The starting design is a nanobody against a polymer-forming cytoskeletal protein from Actinomycetes.

Target sequence: MRTENGKIENRTTLTEYLQLHGMWVGDCTVTHGAHLQLHGTITGDLTVGKGSTATVHGMVSGHLTAIGRVEVAGMVVGRATGGGLTVARGAHVGR

Starting nanobody: QVQLVESGGGLVQPGGSLRLSCVASGFTFSNTLDNWFRQAPGKEREFVAGVYSIGGYTYYADSVKGRFTVSRDDAKNTVYLQMNSLKPEDTGVYYCKRLSFGSGESLWGQGTQVTVSS

Structure prediction before any mutation:
Amino acid sequence: MRTENGKIENRTTLTEYLQLHGMWVGDCTVTHGAHLQLHGTITGDLTVGKGSTATVHGMVSGHLTAIGRVEVAGMVVGRATGGGLTVARGAHVGR
Amino acid sequence: QVQLVESGGGLVQPGGSLRLSCVASGFTFSNTLDNWFRQAPGKEREFVAGVYSIGGYTYYADSVKGRFTVSRDDAKNTVYLQMNSLKPEDTGVYYCKRLSFGSGESLWGQGTQVTVSS
Repeated sequence: MRTENGKIENRTTLTEYLQLHGMWVGDCTVTHGAHLQLHGTITGDLTVGKGSTATVHGMVSGHLTAIGRVEVAGMVVGRATGGGLTVARGAHVGR
Repeated sequence: QVQLVESGGGLVQPGGSLRLSCVASGFTFSNTLDNWFRQAPGKEREFVAGVYSIGGYTYYADSVKGRFTVSRDDAKNTVYLQMNSLKPEDTGVYYCKRLSFGSGESLWGQGTQVTVSS
């Protein structure tokens, strides 16, 4: 399992297991069966593809699209959609 | 240089209360996301609670919801975790973590031990 406390720039896709406590700058697509544990923030949109997964205990500043399984316990500032989406009680999702 | 120092841990009976503090020093004017995590021996760190600097939004792990309250005092650069109705399963080292939106980096405190035992 890889843990990142710093800033990630100039990437648009995640194809491995990542526990992120820092900041992903821009949009993030989780694909190829990867998993994102988000405790930090994504400044753009988050898309989780089929077969991939994520947990959102931090913040997504843009929109969330959950084709794969995504549990949101933190905050999504934009819209959260998709058939894989689970929103925990007390999570903050915008409209 | 920014540092986080936790305090307030200790030994408490089940049903008791503790208040943890996380004092930040060397700060800049930046929005932050602050979290509490805990770790029992031999286990991975577990998310407990979070608070955003803007809006004061808080969020909690299901296992602590209704029992723990996270808060901030910006004048003192301090984040608190009020822990009520403590259970043995709450035992562990509690860490605070701060993500500064300006730097895009998270920093961790050294941890404070909480032991809930009868």

Every structure and outcome here reflects a prediction model's view of the interface, not an experiment. Residues are numbered sequentially along each chain, not by an antibody scheme.

The binder sits on loops rich in glycine, histidine and methionine. Its CDR3 runs along target Asn5, Gly6 and His21 to Met23, and reaches His39 to Thr41. Its CDR2 tyrosines cover the loops bearing target Met59 and Met75. Leu33 of CDR1 rests on target Gly40 and Gly58, while framework aromatics meet target His21, His39 and His57.

## Trial 1

Lys97Ser and Gly104Ala alter CDR3, where the lysine lies against target His21 and hydrogen-bonds to the His39 backbone, and the glycine pairs backbones with target Met23. Predicted binding is reduced. The variant cannot be placed reliably; the lost lysine reach or the added methyl could be responsible.

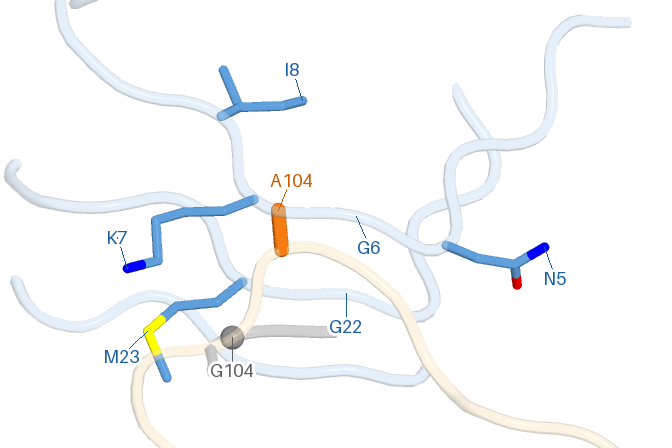
Gly104Ala overlaid on the earlier pose near target Lys7 and Met23, with the old side chain gray, the new one orange and target residues blue. Only one of the repeated predictions is pictured each time, with dashes for its possible hydrogen bonds; the discussion ignores those that don't recur across predictions.

## Trial 2

Ser103Pro changes a residue that grazes target Lys7, and Gly104Ser changes the backbone partner of target Met23. The pair comes out behind in the prediction. No dependable pose emerges, perhaps because both edits restrict the shapes CDR3 can adopt.

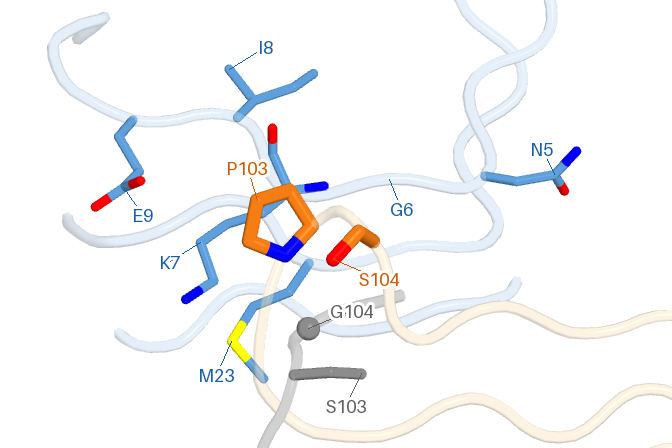
Ser103Pro and Gly104Ser on the earlier pose, near target Lys7 and Met23.

## Trial 3

Tyr52Val removes a CDR2 ring that touches target Met59 and Met75 and hydrogen-bonds to the Gly58 and Met75 backbones. Lys97Asn shortens the side chain beside target His21 and His39. The modelled interaction gets weaker. New contacts are uncertain, but either replacement may fall short of its partners.

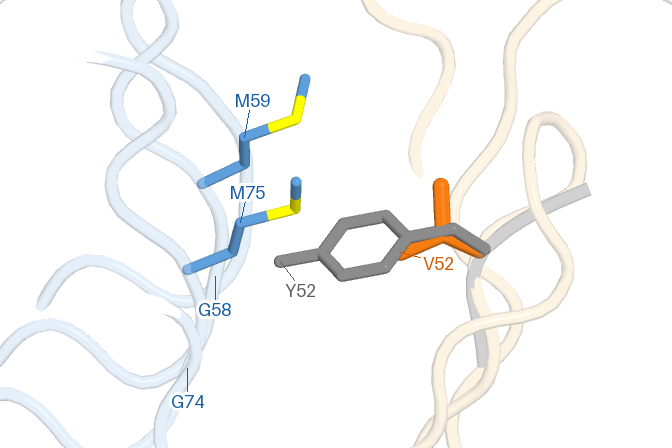
Tyr52Val on the earlier pose, near target Met59 and Met75.

## Trial 4

Tyr57Phe takes the hydroxyl off a CDR2 ring lying on target Met75 and His92, and Ser103Thr adds a methyl near target Lys7. Predicted binding is improved, making this the current lead. Phe57 stays on target Met75 but leaves His92, and Thr103 remains peripheral. A less polar ring may suit the methionine, though the contacts show no clear cause.

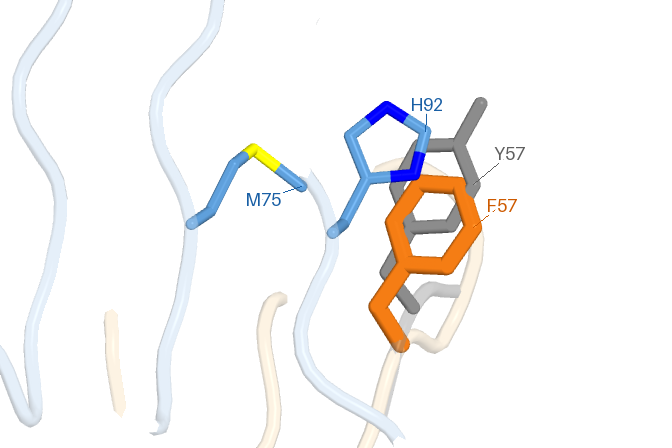
Tyr57Phe beside target Met75 and His92.

## Trial 5

Leu99Thr replaces the CDR3 leucine covering target Gly22, Gly40 and Thr41, while Thr103Asp puts an acid near target Lys7. Together they are predicted to destabilize the complex greatly. The pose is unresolved. Glycines leave a flat backbone surface, which a short, polar threonine may cover poorly.

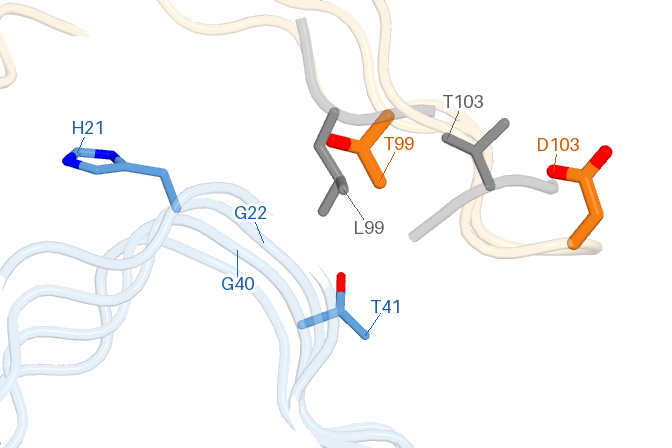
Leu99Thr and Thr103Asp, with target Gly22, Gly40 and Thr41.

## Trial 6

Lys97Gln removes the amine bonded to target His21 and His39, and Gly104Glu adds a charged side chain beside target Met23. This variant falls far behind in the prediction. Without a trustworthy pose, lost bonds and crowding are both plausible causes.

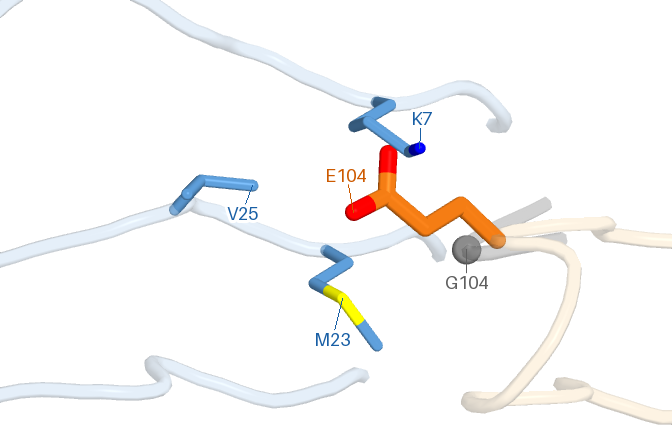
Gly104Glu on the earlier pose, near target Lys7, Met23 and Val25.

## Trial 7

Thr103Glu and Gly104Tyr enlarge the residues that brush target Lys7 and pair with target Met23, respectively. Predicted binding is sharply reduced. The model settles on no firm arrangement; a ring at binder position 104 may hold the backbones apart.

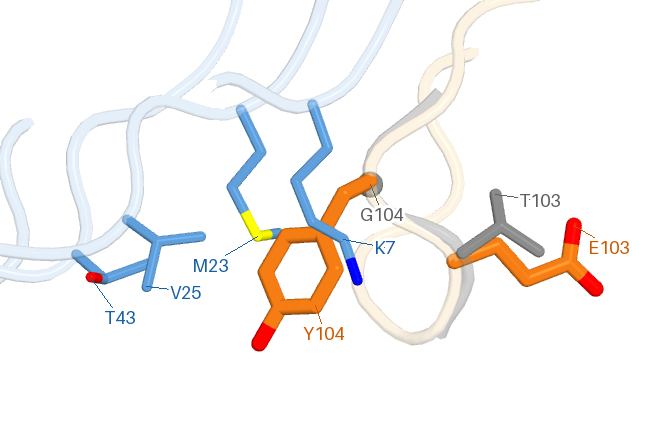
Thr103Glu and Gly104Tyr on the earlier pose, near target Lys7 and Met23.

## Trial 8

Leu99Phe puts a ring over target Gly22, Gly40 and Thr41. Ser106Phe adds another where the serine hydrogen-bonds to the backbones of target Asn5 and His21. The combination is predicted to be strongly deleterious. Its placement is unclear, and either ring may be too bulky.

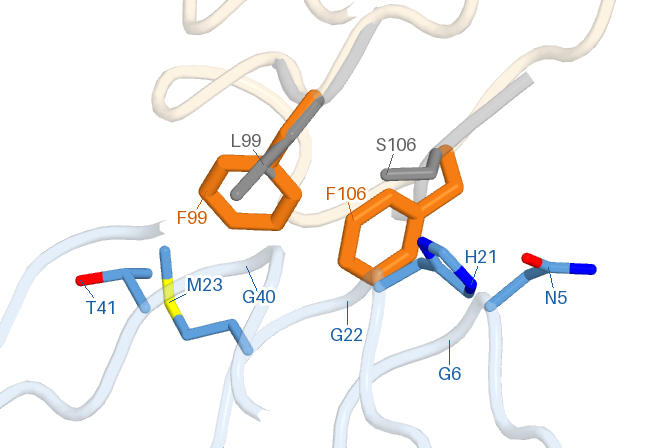
Leu99Phe and Ser106Phe on the earlier pose, near target Asn5, His21 and Gly40.

## Trial 9

Leu33Gln makes the residue on target Gly40 polar, and Ser106Ala removes the hydroxyl bonded to the target His21 backbone. The modelled interaction gets stronger, and both edits join the current lead.

Gln33 hydrogen-bonds to target Thr41 and the backbones of His39 and Gly40. Ala106 keeps its backbone bond to target Asn5 and nestles against Asn5 and His21, while binder Phe101 loses touch with target Met23 and Thr41. An amide satisfying exposed backbone groups is a likely benefit, although neither edit is tested alone.

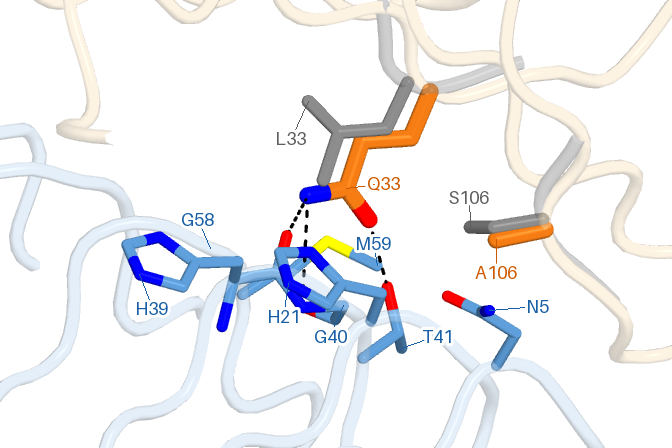
Leu33Gln and Ser106Ala, with target Asn5, His21, His39, Gly40 and Thr41.

## Trial 10

Gln33Asn shortens the amide bonded to target His39, Gly40 and Thr41, and Leu99Val shortens the side chain on target Gly22 and Gly40. Predicted binding is greatly reduced. No reliable contacts can be read, but since both edits preserve chemical character, reach probably matters.

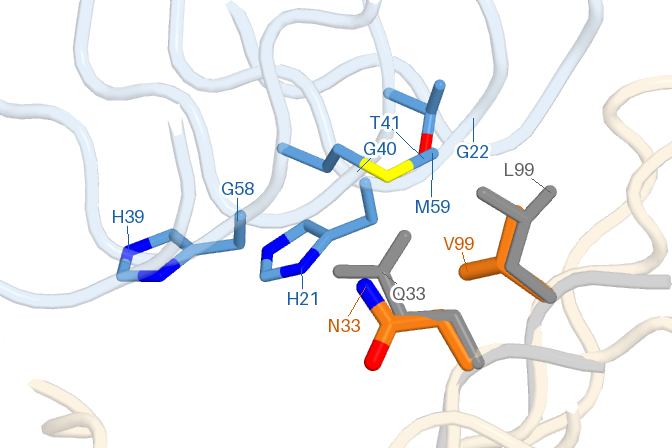
Gln33Asn and Leu99Val on the earlier pose, near target Gly22, Gly40 and Thr41.

## Trial 11

Phe57Tyr restores the hydroxyl by target Met75 and His92, and Leu99Ile reshapes the residue on target Gly22 and Gly40. The pair comes out far behind in the prediction, with no well-defined pose. Because the starting design accommodates Tyr57, suspicion leans toward isoleucine's branching near the backbone.

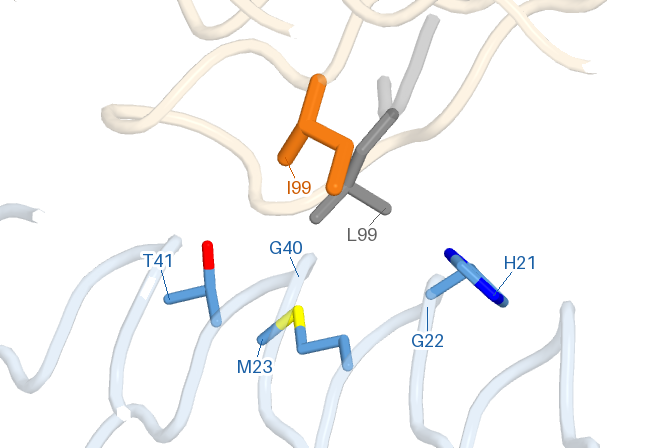
Leu99Ile beside target Gly22, Gly40 and Thr41.

## Trial 12

Asn35Arg enlarges a CDR1 residue that skims target His39. Tyr59Phe alters a ring that touches target His57, Gly58 and Gly74 and hydrogen-bonds to the His57 backbone. The modelled interaction gets much weaker. The geometry is uncertain: arginine may not fit, or the tyrosine hydroxyl may be needed.

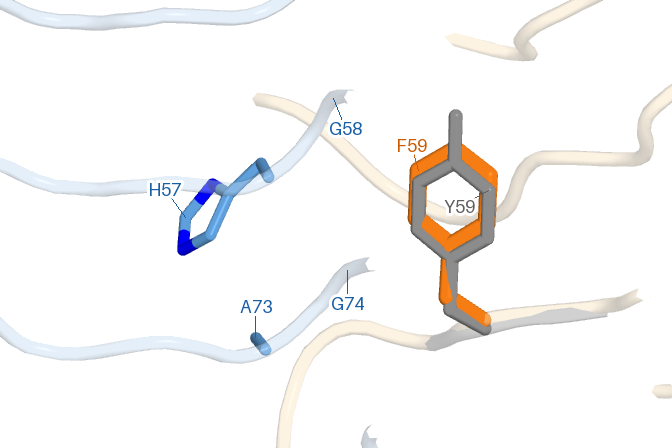
Tyr59Phe on the earlier pose, near target His57 and Gly74.

## Trial 13

Lys97Thr replaces the lysine bonded to the target His21 and His39 backbones, and Ala106Asn enlarges the residue against target Asn5 and His21. They are predicted to destabilize the complex severely. Contacts cannot be assigned, though lost reach at binder position 97 and crowding at 106 could each contribute.

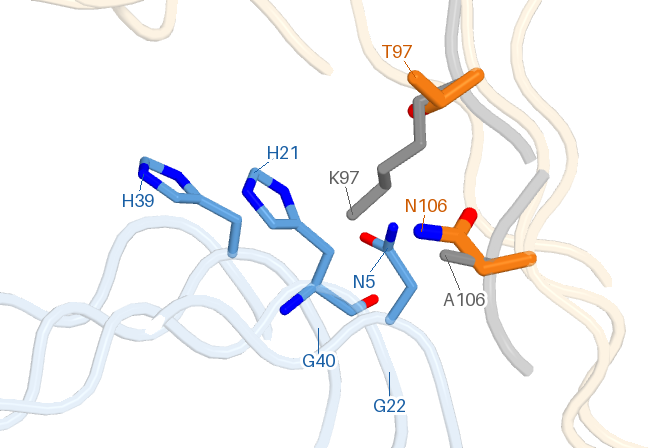
Lys97Thr and Ala106Asn, with target Asn5, His21 and His39.

## Trial 14

Tyr59His shrinks the ring bonded to the target His57 backbone, and Ala106Thr adds a branch by target Asn5 and His21. Predicted binding is much reduced. The binder finds no convincing position, possibly because histidine cannot reach as far as the tyrosine hydroxyl, or because threonine fits poorly.

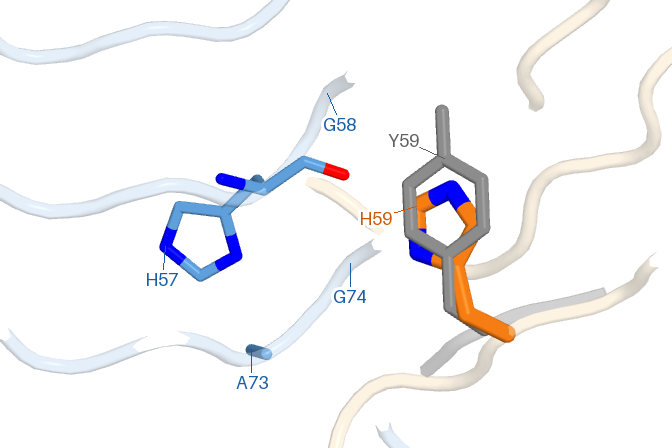
Tyr59His beside target His57, Gly58 and Gly74.

## Trial 15

Tyr52Ile replaces a ring that lies on target Met59 and Met75 and now bonds to the Gly58 and Met59 backbones. Gly55Tyr fills a CDR2 position with no steady target contact. Predicted binding is greatly improved, and the current lead takes both edits.

Ile52 gives up the hydrogen bonds but keeps both methionines, and Tyr55 spreads over target Met59, Met75 and Val77. Binder Phe57 also gains target Gly74 and Ala91. Fuller burial of this hydrophobic patch probably outweighs the lost bonds, though the credit belongs to the pair.

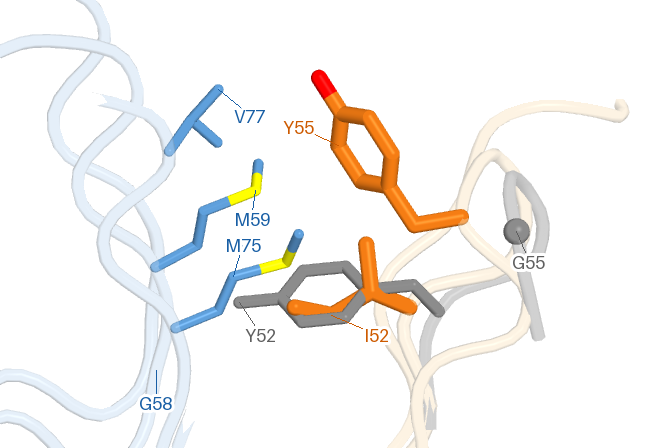
Tyr52Ile and Gly55Tyr, with target Met59, Met75 and Val77.

## Trial 16

Tyr55Pro replaces the aromatic on target Met59, Met75 and Val77, and Ala106Ser returns a hydroxyl beside target Asn5 and His21. The edits are predicted to be highly deleterious. Pro55 reaches only target Met75, and binder Leu99 loses target Thr41. Ser106 regains its bond to the target His21 backbone, and binder Tyr59 adds target Gly58 and Ala73, but these gains apparently cannot offset the uncovered patch.

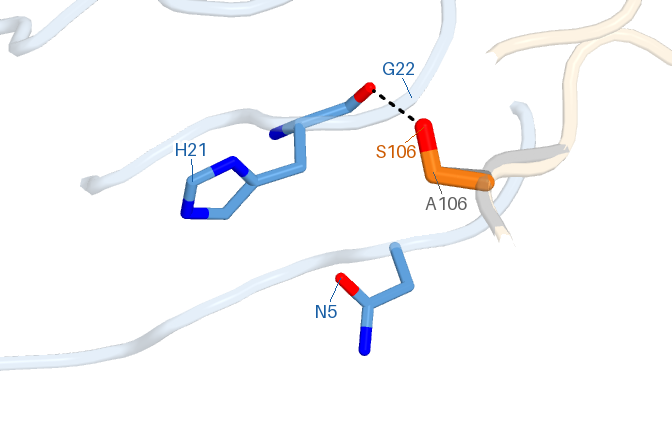
Ala106Ser beside target Asn5, His21 and Gly22.

## Trial 17

Phe57Gln replaces the ring on target Gly74, Met75, Ala91 and His92, and Ala106Thr enlarges the residue paired with the target Asn5 backbone. The variant lands far behind in the prediction.

Gln57 keeps target Met75 and His92 and bonds to the Gly90 backbone, but loses Gly74 and Ala91. Thr106 bonds to target Asn5 and His21, yet the backbone-to-backbone link disappears, as do those from binder Gly104 to target Lys7 and Met23. Binder Glu105 also leaves target Gly6. Thinner CDR2 packing and a displaced CDR3 may both contribute.

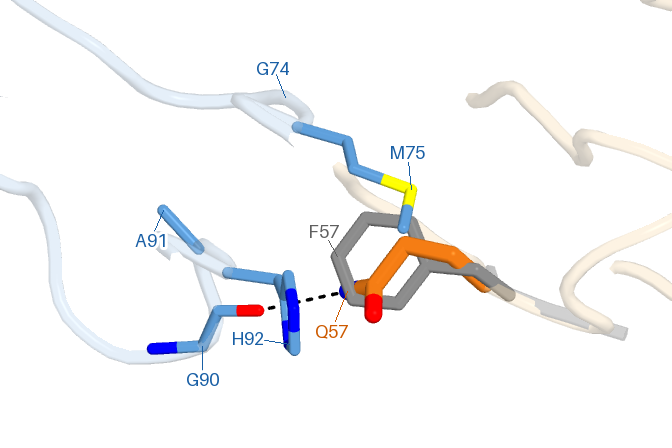
Phe57Gln beside target Met75, Gly90 and His92.

## What the predictions favor

The best design carries Leu33Gln, Tyr52Ile, Gly55Tyr, Tyr57Phe, Ser103Thr and Ser106Ala. It comes out far ahead of the start in the prediction, with a confidently modelled interface.

Final nanobody: QVQLVESGGGLVQPGGSLRLSCVASGFTFSNTQDNWFRQAPGKEREFVAGVISIYGFTYYADSVKGRFTVSRDDAKNTVYLQMNSLKPEDTGVYYCKRLSFGTGEALWGQGTQVTVSS

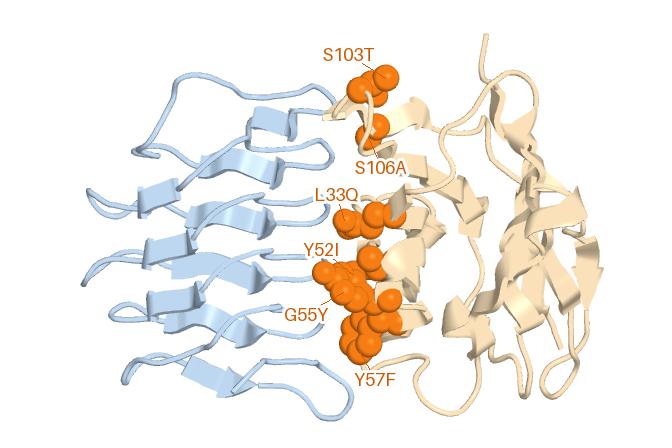
The whole final complex, with the target pale blue, the binder pale orange and side chains that differ from the start as orange spheres.

The predictions favor broad hydrophobic cover of target Met59, Met75 and Val77, supplied by binder Ile52, Tyr55 and Phe57. Exposed target backbone suits long hydrogen-bonding side chains, here Gln33, Tyr59 and Lys97. Over target Gly22 and Gly40 they favor binder Leu99, and where the chains pair backbones, the small Gly104 and Ala106. Framework Phe37, Phe47 and Trp108 meet the target's histidines but remain untested.

The predictions argue against shortening binder Gln33 or Lys97, replacing Leu99 or Tyr59 even conservatively, adding bulk at 104 or 106, and removing the aromatic rings at 55 or 57. Since all edits come in pairs, each single-position preference is an inference.